User: The target is a DUF1488 domain-containing protein from Paraburkholderia sp. PGU19: MAASNELRIMRRGGDLFFNHVYDDTILMIQVTHECLADVFGSEGAPDQDVKTLQANLSAIVKVATEKALRGEASPIRVTVADF
The starting design is a 94-residue minibinder: MSELSPEEKERRLRRIAEEYGRELKALGVKSVRFVIPAGGDALARIEILIREDGEVEVRIIDEEEFERASDEDFREGLDMLRDSVEELKERRRR

This is the structural model for those sequences.
Amino acid sequence: MAASNELRIMRRGGDLFFNHVYDDTILMIQVTHECLADVFGSEGAPDQDVKTLQANLSAIVKVATEKALRGEASPIRVTVADF
Amino acid sequence: MSELSPEEKERRLRRIAEEYGRELKALGVKSVRFVIPAGGDALARIEILIREDGEVEVRIIDEEEFERASDEDFREGLDMLRDSVEELKERRRR
């Protein structure tokens, strides 16, 4: 039974990093702490940031893949400015 | 200090890249771009290119950061890569 909806998330410097498979490439996406708080309403605790990322994953991935299509290198940074 | 020398870390990376490279080629993947954490906020960028003949080319873009990565950080980066490859295999298993 492959119930692999668990996302491995790495936290560094307050930011969250995860991999996303897009087309023929595996991308690393970095979401800033500020983005999670200011755009998505996280209260800022590490557990809340992870939950906020997971709850808004589609929007974050959409921005990241658009940036990758424009040629941005990994890690693809998703910031407040992107919303 | 890391128990793995930079040479041993590089050998392990290349071995894993070769193993995954054959699987990724069969799945149509041409490149993998990922990072390994390295002390503080630093990241070591790594690119694996999968050639049409099945050979892989491993590029360690941030060599100094790669050398500084702890064993735990190195394993974490490779684990994230492994999970992504397994997810891709599951999505394309038909």
Where is the site?

Reply: It covers target strand residues including Met10, Arg12, Phe17, Asn19 and Thr25 through Met28, plus loop residues such as Leu7, Arg8, Asp24, Ser74 and Pro75. All structures and binding outcomes here come from computation, not experiment.

User: What does Lys30Glu/Glu76Arg do to the starting design?

Reply: Computed binding goes down. These mutations reverse charges on the binder's first strand and third helix, but neither the start nor the mutant docks convincingly, so contacts offer no explanation. The start remains the incumbent, the best design so far.

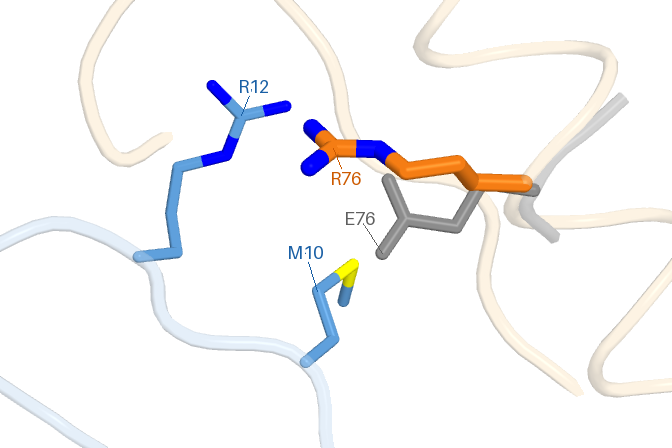
Glu76Arg near target Met10 and Arg12, with the old side chain gray, the new one orange and target residues blue. These views use one predicted model apiece and draw its polar contacts as dashes; the discussion ignores those that don't recur across predictions.

User: And Arg33Phe/Pro37Phe, both in the first strand?

Reply: This is a large predicted gain, and the mutant becomes the incumbent. A well-defined complex appears. Binder Phe33 rests against target Thr25 and Ser74 while its backbone hydrogen-bonds to Asn19 and Ile26. Binder Phe37 sits against target Met10, Arg12 and Phe17. The rings plausibly bury surface while the strand pairs with the target's, though their separate contributions are unresolved here.

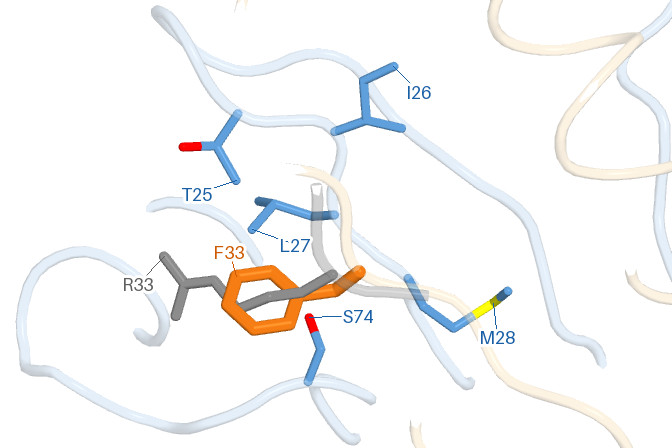
Arg33Phe with target Thr25, Ile26, Met28 and Ser74.

User: What about Phe33Arg/Phe37Tyr?

Reply: Computed binding falls sharply, and the model no longer places the binder reliably. Both contacting side chains become more polar, one gaining a charge and the other a hydroxyl, and either could be costly to bury. Both phenylalanines stay.

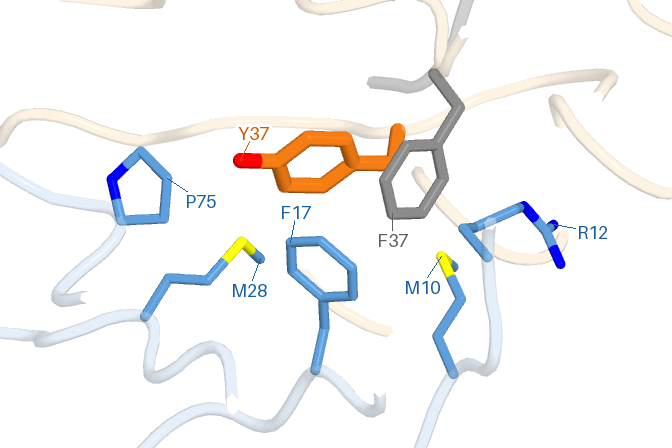
Phe37Tyr with target Met10, Arg12 and Phe17.

User: How does Phe37Leu/Glu76Asp fare?

Reply: The calculation disfavors it. Leu37 keeps the ring's partners, and the backbones of binder residues 37 and 38 gain hydrogen bonds to target Arg12, while Phe33 loses its bond to Asn19. Binder Glu76 had packed against target Met10 and formed a salt bridge with Arg12, whereas the shorter Asp76 only grazes Met10. Lost reach may contribute, but either mutation could be responsible.

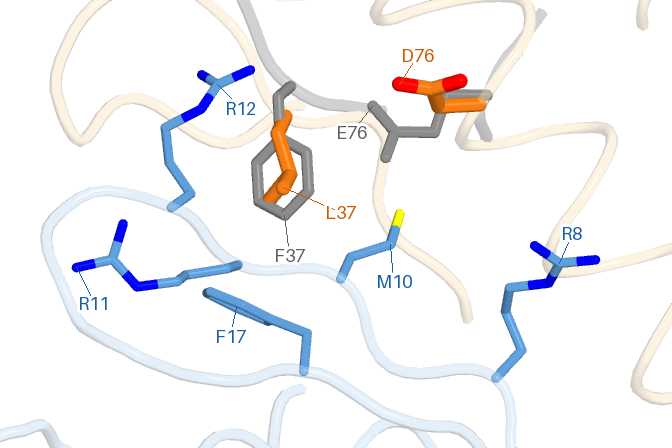
Phe37Leu/Glu76Asp with target Arg8, Met10, Arg12 and Phe17.

User: What happens with Leu43Trp, in the second strand?

Reply: It is predicted to be tolerated, with essentially no change. Binder Leu43 touches target Phe17, and tryptophan extends that contact to Pro75. There seems to be room for bulk without any reward, so leucine stays.

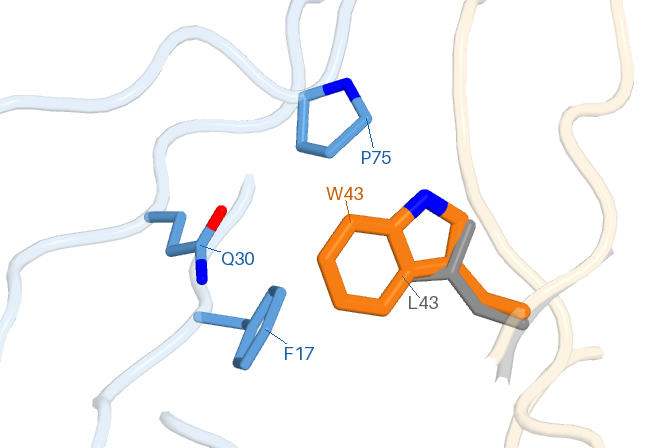
Leu43Trp with target Phe17, Gln30 and Pro75.

User: And Phe37Leu by itself?

Reply: It is predicted to diminish binding. Leucine still meets target Met10, Arg12 and Phe17, so the difference may lie in the fit: a broad, flat ring probably covers this patch better than a smaller branched group. The incumbent keeps Phe37.

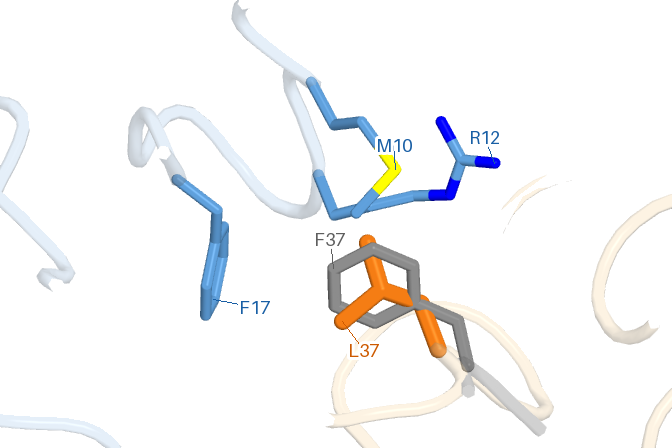
Phe37Leu with target Met10, Arg12 and Phe17.

User: Does Lys30Arg matter?

Reply: Computed binding stays about level. Both residues lie against target Asp24 and share a backbone hydrogen bond with it, but only lysine forms a salt bridge. That particular bridge therefore looks dispensable, though Lys30 is retained.

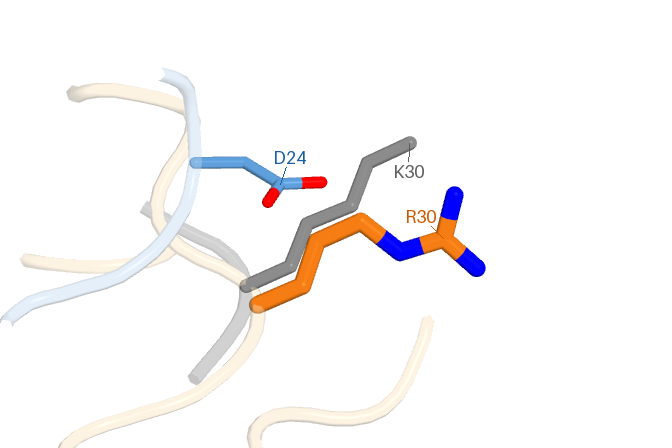
Lys30Arg with target Asp24.

User: What does Phe33Val do?

Reply: It brings a predicted loss. Valine preserves the backbone pairing with target Ile26 and the contact with Ser74, but gives up the Thr25 packing and the hydrogen bond to Asn19. Although valine suits strands, it appears too small here, and Phe33 remains.

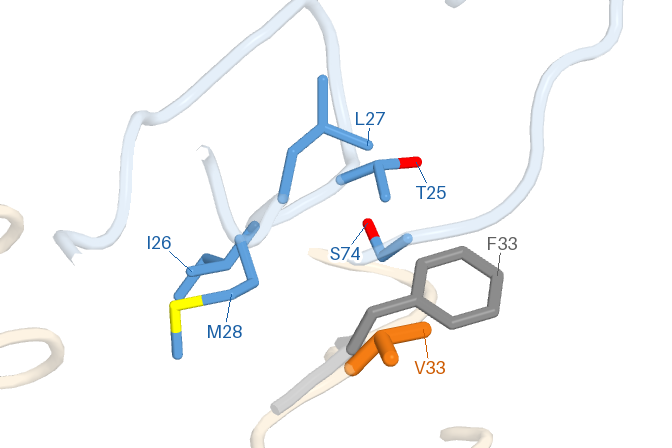
Phe33Val with target Thr25, Ile26, Met28 and Ser74.

User: And Ser31Ala, in the same strand?

Reply: Computed binding goes up, making this mutant the incumbent. Binder Ser31 hydrogen-bonded to target Thr25. Alanine drops that bond but keeps the backbone pairing with Asp24 and Ile26. The lost bond does not explain the gain, though perhaps the hydroxyl cost more to strip of water than it repaid.

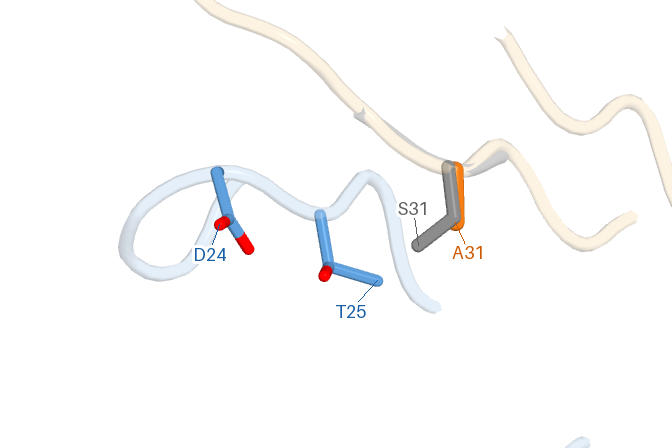
Ser31Ala with target Asp24 and Thr25.

User: How about Val29Leu/Val58Ile?

Reply: The pair is predicted to be damaging and is dropped. Binder Val29, in the loop before the first strand, only brushes target Asp24 and Ile26, while leucine packs against both and Thr25. Position 58, in the third strand, has no lasting target contact either way. The added contacts leave the loss unexplained, and neither mutation can be singled out.

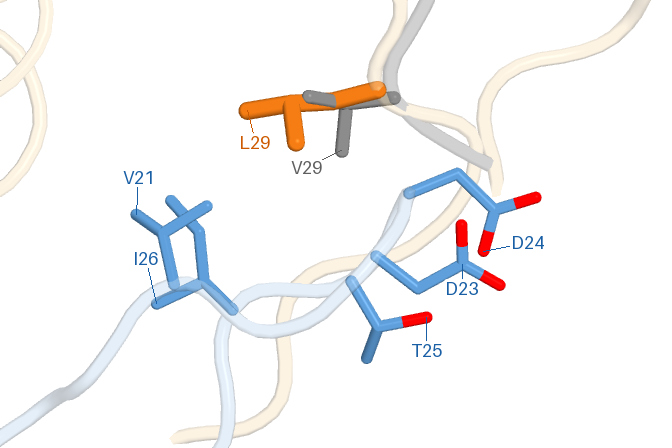
Val29Leu with target Val21, Asp24, Thr25 and Ile26.

User: What comes of Glu87Arg/Glu90Arg, in the third helix?

Reply: These mutations are predicted to boost binding, and both join the incumbent. Neither glutamate had a stable target contact. Arg87 now lies against target Leu7, and Arg90 lightly touches Glu6. Longer reach and positive charge near an acidic residue may help, but the credit belongs to the pair.

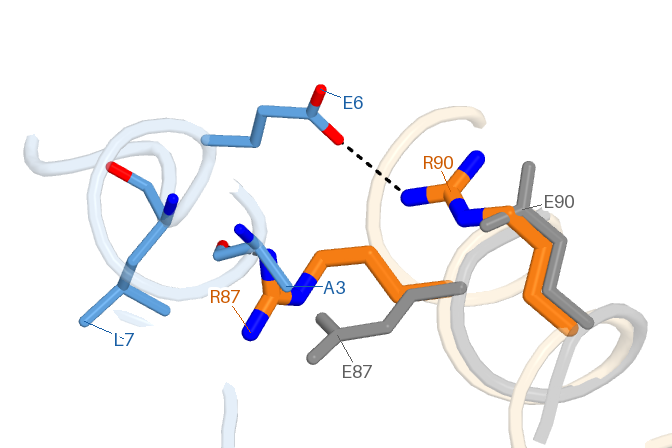
Glu87Arg/Glu90Arg with target Ala3, Glu6 and Leu7.

User: And Val29Ile?

Reply: The calculation favors it, so it is carried forward. In the incumbent, Val29 packs against target Ile26, and isoleucine adds Asp24. It may succeed by adding a carbon while keeping valine's branching next to the backbone, which leucine lacks, although leucine was only tried alongside another mutation.

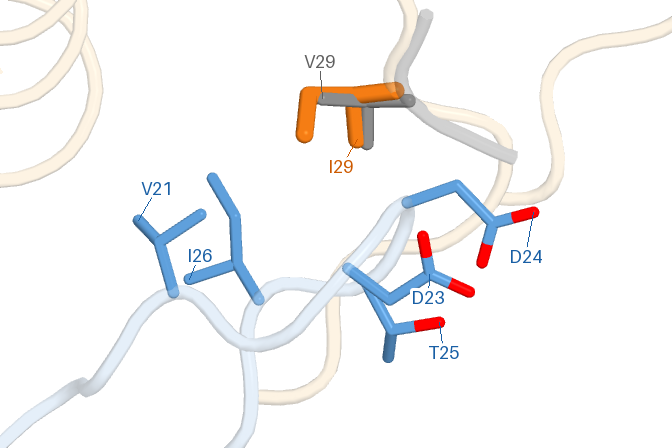
Val29Ile with target Val21, Asp24 and Ile26.

User: What is the effect of Glu76Trp?

Reply: Computed binding drops. Binder Glu76 now contacts only target Met10, and tryptophan adds Arg8. Meanwhile binder Met80 trades target Asn19 for Met28, suggesting that the bulky ring disturbs the helix's fit. Glutamate stays.

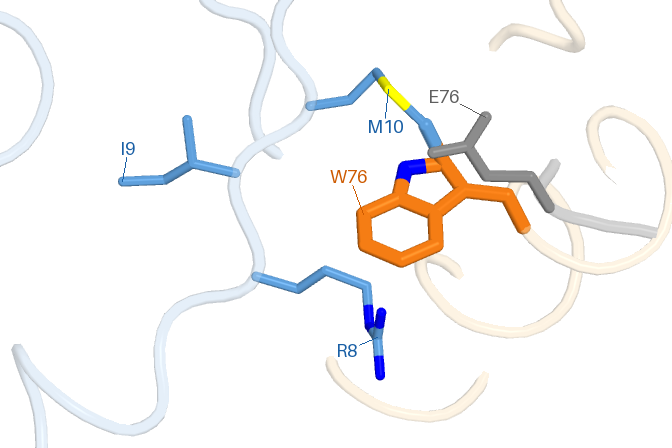
Glu76Trp with target Arg8, Ile9 and Met10.

User: And Asp73Gln/Asp83Ile, along that helix?

Reply: The predicted loss is large. Binder Asp73 had a salt bridge with target Arg12, which glutamine hardly reaches. Ile83 lies against target Arg8 as aspartate did, but without the opposite charge, and binder Met80 again shifts from Asn19 to Met28. Removing two acids beside arginines is a plausible cause, with their shares unknown. Both aspartates remain.

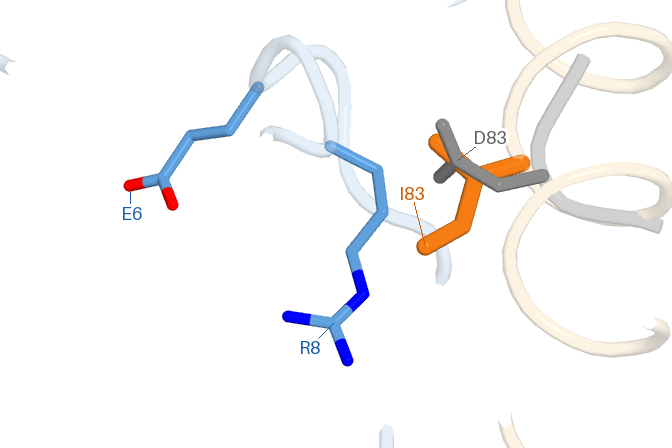
Asp83Ile with target Glu6 and Arg8.

User: What about Val32Pro/Met80Phe?

Reply: It is strongly disfavored by the calculation and is not kept. Pro32 touches target Ile26 as valine did, and Phe80 adds Phe18 and Met28 to methionine's partners, Arg8, Met10 and Asn19. Binder Phe34 and Leu88 gain contact with Ile26, and Arg92 bridges to Asp24. However, binder Ile29 loses its Ile26 packing, Ala31 its backbone bond to Ile26, and Lys30 its salt bridge. Proline, lacking a backbone NH, may distort the strand, or the ring may displace the helix.

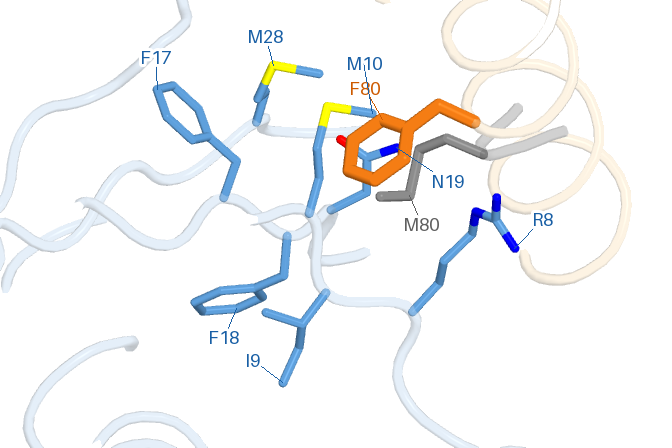
Met80Phe with target Arg8, Met10, Phe18, Asn19 and Met28.

User: And Phe33Arg on its own?

Reply: It is predicted to be severely damaging. Arginine's backbone bonds to target Ile26, Met28 and Ser74, but the packing against Thr25 and Ser74 and the bond to Asn19 disappear. Binder Leu43 picks up Pro75, and Met80 exchanges its Asn19 packing for a backbone hydrogen bond. As with valine, losing the ring's packing seems to be the cost, so Phe33 stays.

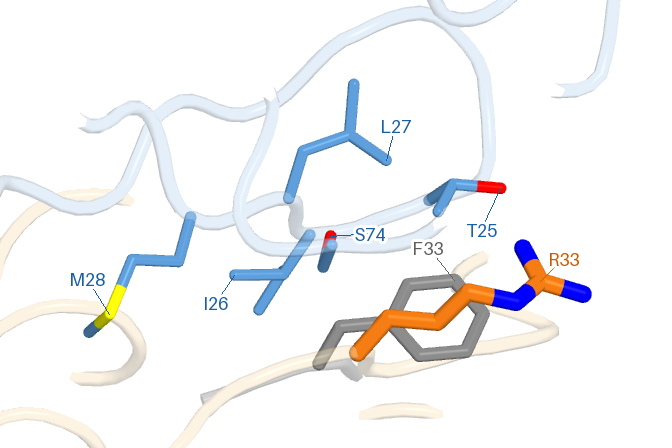
Phe33Arg with target Thr25, Ile26, Met28 and Ser74.

User: Which design is best overall?

Reply: The incumbent, carrying Val29Ile/Ser31Ala/Arg33Phe/Pro37Phe/Glu87Arg/Glu90Arg, has a confidently modelled interface and far better predicted binding than the start: MSELSPEEKERRLRRIAEEYGRELKALGIKAVFFVIFAGGDALARIEILIREDGEVEVRIIDEEEFERASDEDFREGLDMLRDSVERLKRRRRR

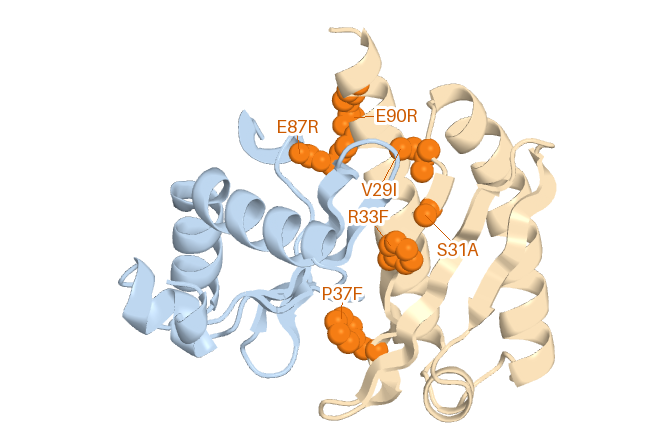
The final complex, with the target pale blue, the binder pale orange and side chains that differ from the start as orange spheres.

User: What does this target want from a binder?

Reply: The predictions favor a strand whose backbone pairs with target Asp24 and Ile26, anchored by phenylalanines at binder position 33, against Thr25 and Ser74, and position 37, against Met10, Arg12 and Phe17. They prefer isoleucine to valine at 29 and alanine to serine at 31, while accepting lysine or arginine at 30 and leucine or tryptophan at 43.

On the binder's helix, they favor keeping Asp73 and Asp83 beside target Arg12 and Arg8, with Glu76 and Met80 against Met10. Arginines at 87 and 90, facing the target's N-terminal end, are favored as a pair.

The calculation argues against valine or arginine at 33, leucine at 37, tryptophan at 76, neutralizing both aspartates, and combining proline at 32 with phenylalanine at 80. Extra contacts alone do not ensure a predicted gain, especially when they disturb the strand pairing or the helix's fit.